Side-chain replacements in a minibinder against a bacterial DinB family protein

The surface covered on this bacterial DinB family protein consists of an exposed, largely hydrophobic helix face, an adjoining loop rich in arginine and lysine, and neighbouring helical segments of mixed character. The binder is a 63-residue helical miniprotein. All structures and binding outcomes described here came from a structure prediction model, and none was measured.

Target sequence: MNNEYLRHTLATINYRFQKSVRNAEDSFGGFSLGKGSRSTNEIIHHMYDVLSATRFFIEREQRKKGTPERLSLTLEIERFIAELKTLDKTLSDKELGIDYSKRLLQGPFSDILTHIGQISMLQRLNDGPIEREDFSSVDIKTGVL

Starting binder sequence: SLFDVLFAFMAALRKAGIDPNAYTEDEAEDIARKFLKARGIKLSDDDISDIVYFTRATWDALQ

Co-folded model of the target and the binder:
Amino acid sequence: MNNEYLRHTLATINYRFQKSVRNAEDSFGGFSLGKGSRSTNEIIHHMYDVLSATRFFIEREQRKKGTPERLSLTLEIERFIAELKTLDKTLSDKELGIDYSKRLLQGPFSDILTHIGQISMLQRLNDGPIEREDFSSVDIKTGVL
Amino acid sequence: SLFDVLFAFMAALRKAGIDPNAYTEDEAEDIARKFLKARGIKLSDDDISDIVYFTRATWDALQ
């Protein structure tokens, strides 16, 4: 099937991301550690930028110039999940070569996974720890987002 | 391919020590246009916009 490995990676990102923001309230959006580090909202906004840029590039779609609008935490979460679903559809319709796929994993997808880890850490520091899980044993299915 | 052009552009910025996020989007597009002209590559304005957006969004992602 087209891009099965990449699409499974998107399903994995979706699973991990939704867990990382579970029970988060809008006030968590402004939480940060200071010292130039991003707040939760800034992290998710950046993850959306990266994902959106990837999709536009693959589709060669005309885009509105400028930085996407800053939203509340709830809306940033919803927008990122929606973009994951849209990119999954794009990858189901358009096969990419292996060198392309390696670069997407190396760059944008690894970046997004790293940021999910940052969100989970911020949840702990904001007294909202995420329950532990063995992610290797989770039954993550390609195309289930 | 557009993909090959993107990564050649990103590599050229790294080699030149140019941070595309130190510039506005329009300025970064001008840099991309000069890169393309020097190499005889013609791309649409939409492709240039997409290359620049990808480059800026993914640059030094752990900030």
């Amino acid at each position: 099937m087209n891009n099965e490995y990449l699409r499974h990676t998107l399903a994995t990102i979706n699973y991990r991301f939704q867990k990382s923001v579970r029970n988060a309230e809008d006030s968590f959006g402004g939480f940060s550690l200071g010292k130039g580090s991003r707040s939760t909202n800034e992290i998710i906004h950046h993850m959306y930028d990266v994902l959106s840029a990837t999709r536009f590039f693959i589709e060669r779609e005309q885009r509105k110039k400028g930085t996407p609008e800053r939203l509340s935490l709830t809306l940033e979460i919803e927008r990122f999940i929606a973009e994951l679903k849209t990119l999954d559809k794009t990858l189901s319709d358009k096969e990419l070569g292996i060198d392309y796929s390696k670069r997407l994993l190396q760059g944008p997808f690894s970046d997004i996974l790293t940021h999910i880890g940052q969100i989970s850490m911020l949840q702990r520091l904001n007294d909202g720890p995420i329950e532990r899980e063995d992610f290797s044993s989770v039954d993550i299915k390609t195309g289930v987002l | 391919s557009l993909f090959d052009v993107l990564f050649a552009f990103m590599a050229a910025l790294r080699k030149a020590g140019i941070d595309p996020n130190a510039y506005t989007e329009d300025e970064a597009e001008d840099i991309a246009r000069k890169f393309l002209k020097a190499r005889g590559i013609k791309l649409s304005d939409d492709d240039i916009s997409d290359i620049v957006y990808f480059t800026r969004a993914t640059w030094d992602a752990l900030q």

In the starting design, binder helix 3 laid Tyr53, Phe54 and Ala57 along the target helix running through Asp49 to Phe57. Binder helix 1 covered target Phe57, Tyr100 and Arg103, while acidic residues on helices 2 and 3 met target Arg60, Arg63 and Lys65. The binder's tail lay near target Arg38 and Asp111. Each variant was made from, and compared with, the best design so far, called the incumbent.

1. Asp50Asn, in binder helix 3, gave a large predicted gain. The aspartate had rested against target Phe56 and Phe57. Asparagine kept the Phe56 contact and hydrogen-bonded to the backbone of target Phe56 and Glu61, and binder Tyr53 gained a hydrogen bond to target Ser52. An amide can donate hydrogen bonds to backbone carbonyls, which a carboxylate cannot, and it is less costly to bury, so it probably suited this site on both counts. This variant became the incumbent.

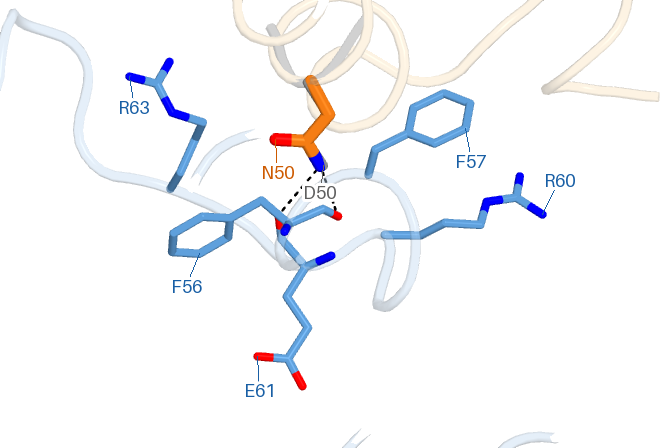
Binder Asp50Asn among target Phe56, Phe57, Arg60, Glu61 and Arg63, with the old side chain in gray, the new one in orange and target residues in blue. Here and below, any dashes link polar atoms that lie close in one sampled model; the text counts only contacts that most of the models share.

2. Asp47Glu, also in helix 3, was predicted to be harmful. Both acids formed a salt bridge with target Arg60, and the only contact lost was a hydrogen bond between binder Ser49 and target Arg63. The longer, more flexible glutamate may have made the same pairing with less favourable geometry. Asp47 was retained.

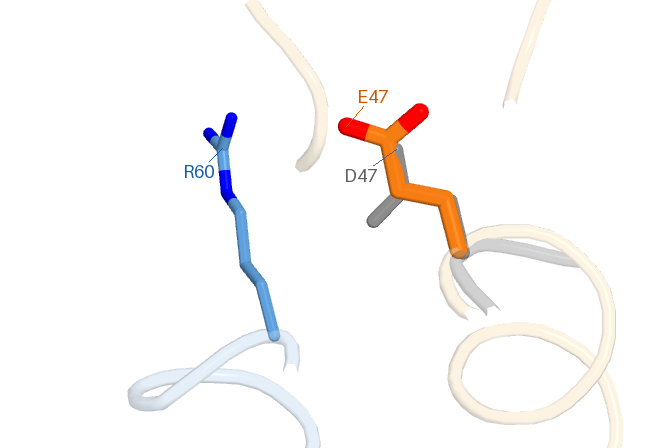
Binder Asp47Glu beside target Arg60.

3. With Phe3Ile/Glu25Thr, in helices 1 and 2, the modelled interface deteriorated. Isoleucine touched the same target residues as phenylalanine had: Phe57, Tyr100 and Arg103. Threonine, however, kept none of the glutamate's interactions, which were a salt bridge to target Arg63, contact with Lys65 and a hydrogen bond to the Gly66 backbone. Binder Ser49 and Tyr53 also lost hydrogen bonds. The contacts point to position 25 as the likelier cause, although this pair did not separate the two effects. Neither replacement was kept.

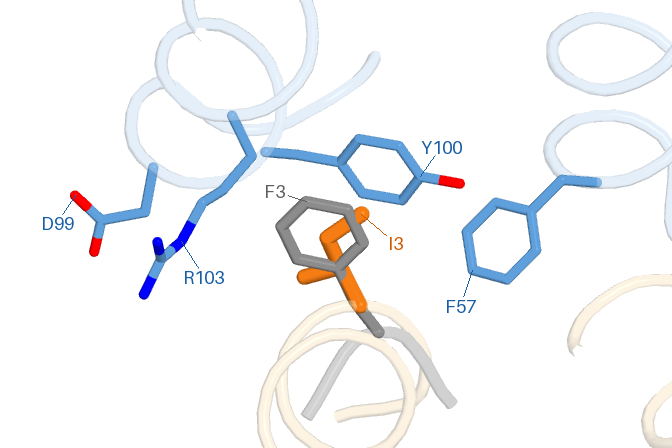
Binder Phe3Ile with target Phe57, Asp99, Tyr100 and Arg103.

4. Phe7Gln/Asp47Trp, in helices 1 and 3, was predicted to bind much more weakly. Phenylalanine had lain against target Arg103, which glutamine only grazed. Tryptophan leaned on target Phe57 and Arg60 but could not replace the salt bridge, and binder Leu2 lost its contacts with those same two residues. The bulky indole may therefore have displaced a useful neighbour while removing a charge pair. Either replacement could have contributed, and both were dropped.

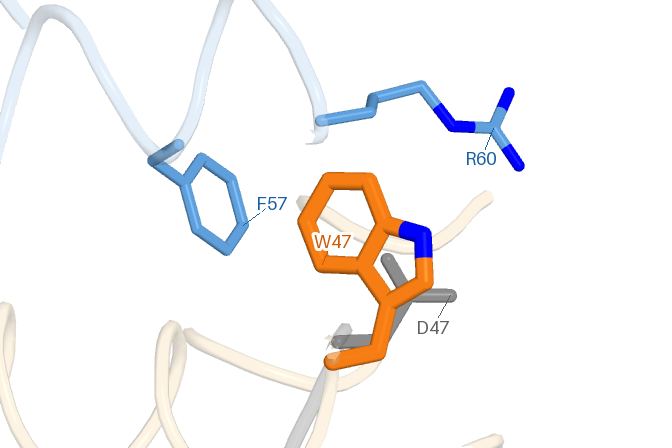
Binder Asp47Trp with target Phe57 and Arg60.

5. Asp26Gln/Ala57Met, in helices 2 and 3, made a poorer predicted binder. The neutral glutamine gave up a salt bridge to target Lys65. Methionine reached beyond the alanine's partner, target Asp49, to Val50 and Ala53, but binder Tyr53 and Phe54 lost packing against target Ser52 and Ala53, respectively. The missing charge, crowding between the closely apposed helices, or both could explain the result. The incumbent stayed.

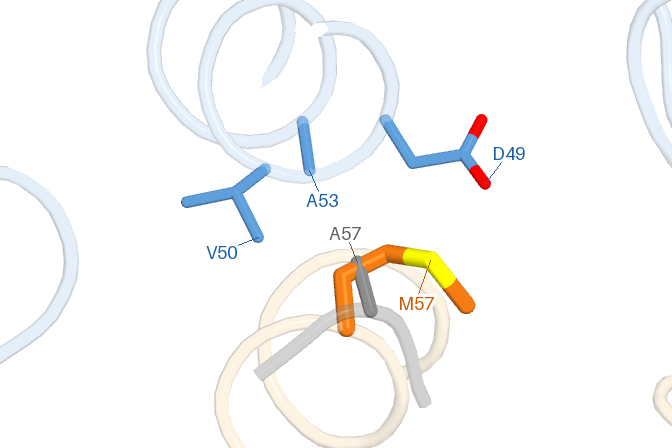
Binder Ala57Met opposite target Asp49, Val50 and Ala53.

6. Leu62Phe, in the binder's tail, was predicted to be harmless but offered no advantage. Phenylalanine sat against target Thr114 just as leucine had, and binder Tyr53 added some packing with target Asp49. The ring found no new partner, which suggests that this edge of the site had little use for more hydrophobic bulk. The replacement was not carried forward.

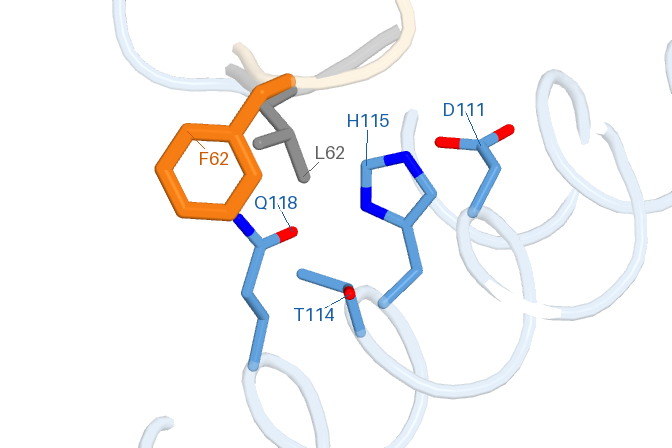
Binder Leu62Phe near target Asp111, Thr114, His115 and Gln118.

7. Glu29Asp, in helix 2, left predicted binding about the same. The shorter acid still formed the salt bridge with target Lys65, perhaps because a flexible lysine can follow a carboxylate over a small distance. The incumbent kept Glu29.

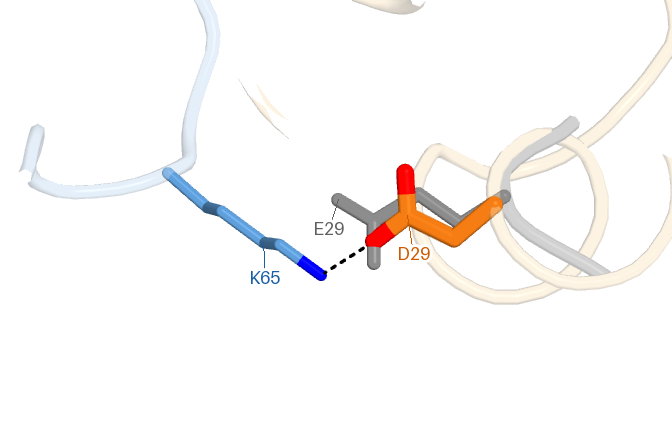
Binder Glu29Asp beside target Lys65.

8. Leu6Ala, in helix 1, produced a predicted loss. Alanine still touched target Phe57, but a methyl group covers much less of an aromatic ring than leucine does. Elsewhere, binder Tyr53 lost its hydrogen bond to target Asp49, and binder Phe54 lost contact with target Thr54. New contacts from binder Asp4 to target Arg103 and from binder Thr58 to target Val50 did not compensate. The binder seems to have settled differently without the leucine, which was retained.

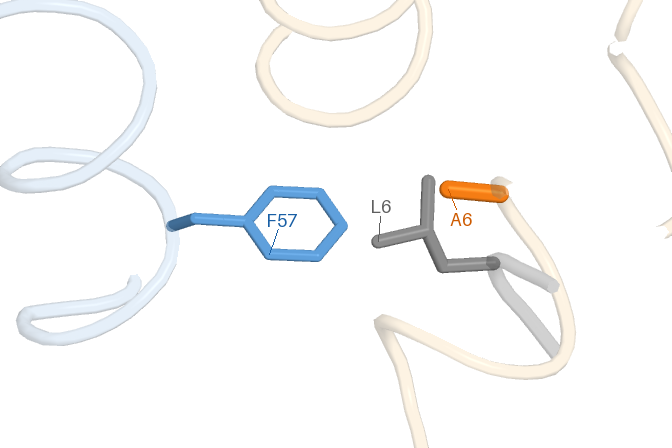
Binder Leu6Ala next to target Phe57.

9. The Asp47Ala variant was predicted to bind more weakly. The salt bridge to target Arg60 disappeared, and alanine made no lasting contact in its place. Binder Phe3 and Tyr53 also lost packing with target Phe57 and Ser52, respectively. Taken with the glutamate result, this suggests that position 47 needed both the negative charge and the short reach of aspartate. The incumbent was unchanged.

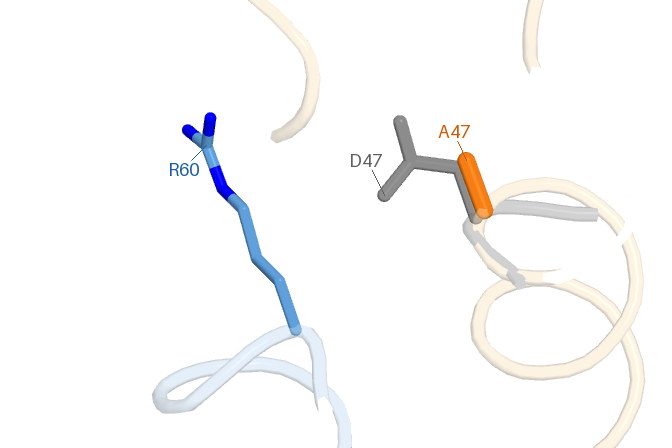
Binder Asp47Ala with target Arg60.

10. Gln63Asp, at the binder's C terminus, was neutral in the prediction. In the incumbent, glutamine lay against target Arg38 and made a backbone hydrogen bond to target Gln118. Aspartate instead touched target Ser37 and formed both a salt bridge with Arg38 and a hydrogen bond to its backbone. An exposed ion pair on a mobile chain end often earns little, which may be why these contacts made no difference. Gln63 stayed.

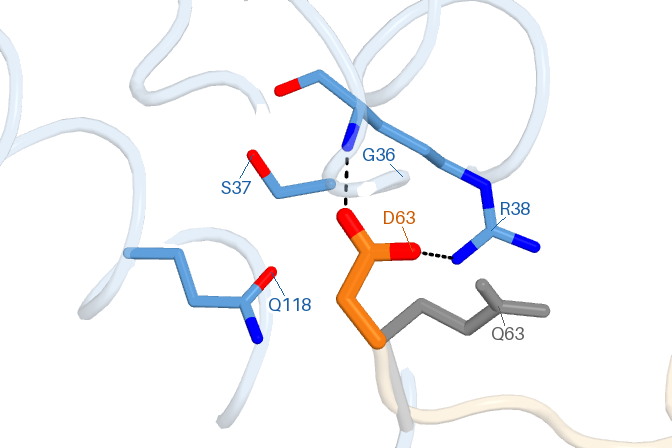
Binder Gln63Asp among target Gly36, Ser37, Arg38 and Gln118.

11. Glu25Asp/Asp26Lys, at adjacent positions in helix 2, caused a large predicted loss. The shortened residue 25 no longer engaged target Arg63 or Lys65 and only brushed Gly66. Lysine at 26 lost the salt bridge to target Lys65 and found no other partner, and binder Tyr53 lost its hydrogen bond to target Ser52. Too little reach at one position and a positive charge facing a basic loop at the other are both plausible causes. Neither replacement was kept.

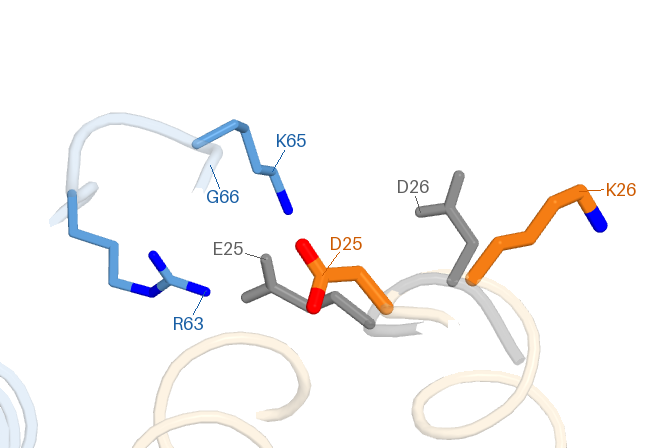
Binder Glu25Asp/Asp26Lys facing target Arg63, Lys65 and Gly66.

12. Phe7Asp/Asn50Tyr, in helices 1 and 3, was a far poorer predicted binder. It could not be placed reliably on the target, so there were no new contacts to interpret. The pair removed both the ring that had lain on target Arg103 and the amide that had bonded to the backbone of target Phe56 and Glu61. Tyrosine may also have been too large for the asparagine's niche, but that is conjecture. The incumbent stood.

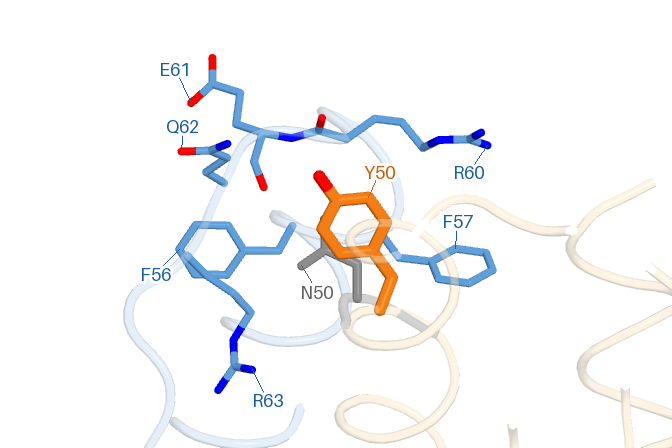
Binder Asn50Tyr with target Phe56, Phe57 and Arg60 through Arg63.

13. With Phe3Pro/Leu62Gly, near opposite ends of the binder, the modelled interface improved. Proline kept contact with target Tyr100 but not with Phe57 or Arg103, and glycine gave up the contact with target Thr114. The only addition was packing of binder Tyr53 against target Asp49, so the contacts do not readily explain the gain. Proline is often comfortable in the first turn of a helix, and glycine can let a tail adopt otherwise strained conformations, but neither can be credited alone. Both entered the new incumbent.

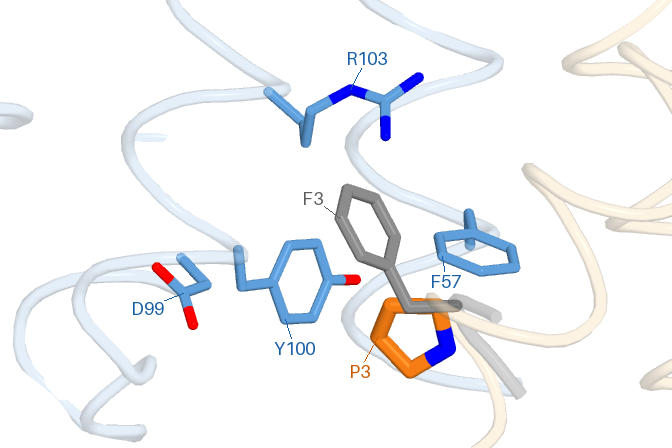
Binder Phe3Pro with target Phe57, Asp99, Tyr100 and Arg103.

14. Phe7Tyr, in helix 1, was predicted to bind more tightly. Tyrosine preserved the contact with target Arg103 and extended to Tyr100. Binder Pro3 now reached target Phe57 while binder Phe54 left it, and a salt bridge from binder Asp60 to target Arg38 was lost. A ring with a polar tip plausibly suited this partly exposed patch, although no hydrogen bond from the hydroxyl was seen. This variant became the incumbent.

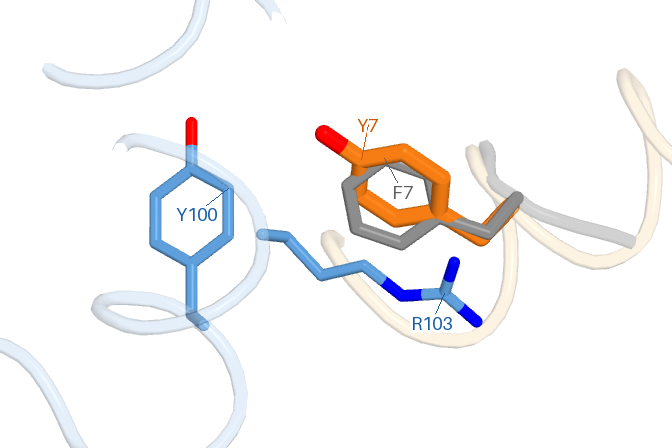
Binder Phe7Tyr beside target Tyr100 and Arg103.

15. Glu25Gln, in helix 2, was predicted to be very harmful. Glutamine made only glancing contact with target Arg63 and none with Lys65 or Gly66. The salt bridge from binder Glu29 to target Lys65 also went, as did the hydrogen bonds from binder Ser49 and Tyr53 to target Arg63 and Ser52. Because glutamine is nearly the same size as glutamate, the charge was probably what mattered, perhaps by holding the target loop where other binder residues could reach it. Glu25 was retained.

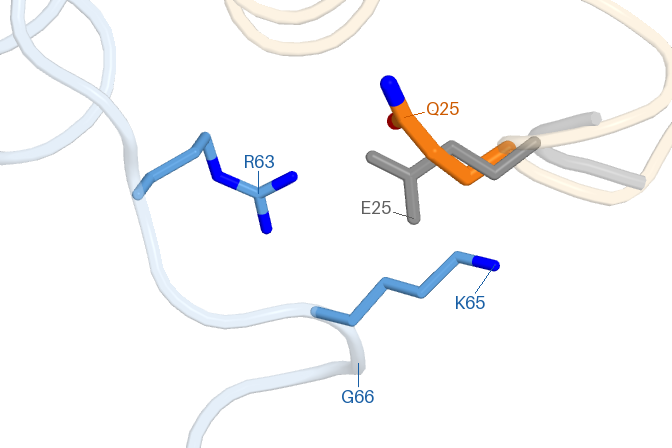
Binder Glu25Gln facing target Arg63, Lys65 and Gly66.

16. Glu29Lys, one turn further along helix 2, led to a predicted loss. The salt bridge with target Lys65 was gone, the new lysine had no stable partner, and binder Ser49 lost its hydrogen bond to target Arg63. Since aspartate had been tolerated here, the sign of the charge appeared to matter more than side-chain length. The replacement was dropped.

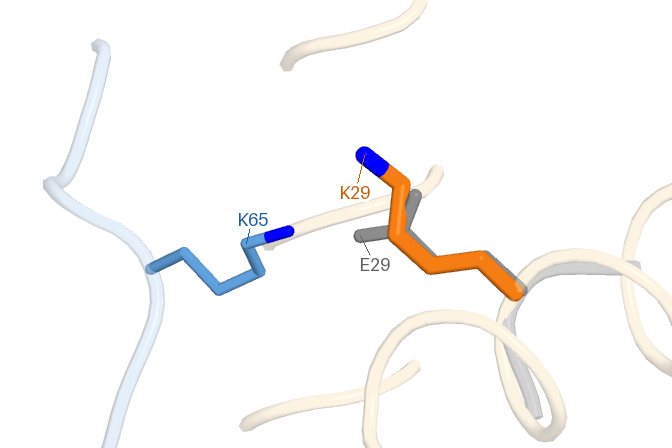
Binder Glu29Lys with target Lys65.

17. Tyr7Gln, in helix 1, made the modelled interface deteriorate sharply. Glutamine hydrogen-bonded to target Arg103 but lost the ring's packing against both Arg103 and Tyr100, and binder Pro3 came away from target Phe57. New contacts from binder Asp46 to target Glu61 and from binder Phe54 to target Phe57 did not offset this. A broad aromatic face was apparently worth more than an exposed hydrogen bond, in keeping with the paired variants that had put glutamine or aspartate here. Tyr7 stayed.

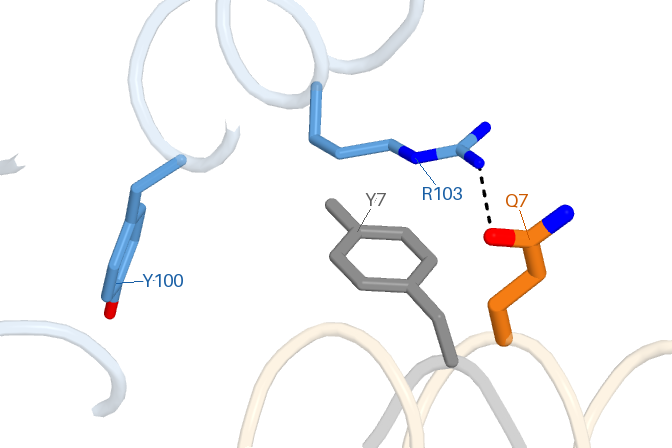
Binder Tyr7Gln beside target Tyr100 and Arg103.

The best design overall was variant 14, carrying Phe3Pro/Phe7Tyr/Asp50Asn/Leu62Gly. It was a far better predicted binder than the starting design, and its interface was modelled with confidence.

Final binder sequence: SLPDVLYAFMAALRKAGIDPNAYTEDEAEDIARKFLKARGIKLSDDDISNIVYFTRATWDAGQ

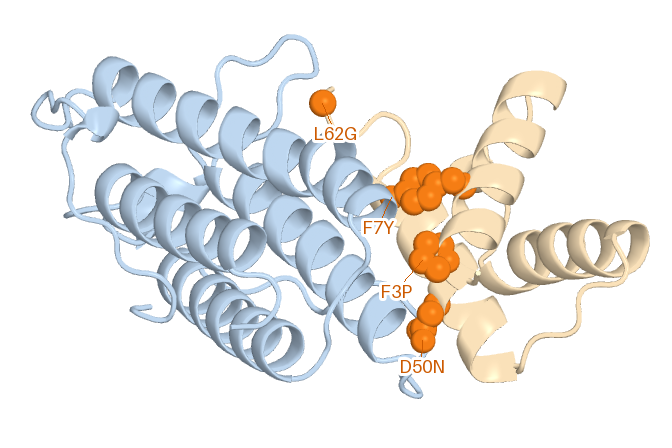
The whole final complex, with the target in pale blue, the binder in pale orange and the side chains that differ from the start as orange spheres.

Against this target, the predictions favor asparagine at binder position 50, where it can bond to the backbone of target Phe56 and Glu61. They also favor an aromatic ring at 7, preferably tyrosine, against target Tyr100 and Arg103, and leucine over alanine at 6, against target Phe57. Binder Tyr53 and Phe54 occupied the centre of the modelled interface but were never varied.

Toward the target's basic loop, the predictions favor acids: glutamate at binder position 25 for target Arg63, aspartate at 47 for target Arg60, and either acid at 29 for target Lys65. Keeping binder Asp26 and the small Ala57 is reasonable, though the evidence came only from paired replacements, as did the support for Pro3 and Gly62. Extra bulk or charge in the tail brought no predicted benefit. The changes to avoid are neutralizing or reversing the acids facing the loop, lengthening binder Asp47, trimming Leu6 and removing the ring at position 7.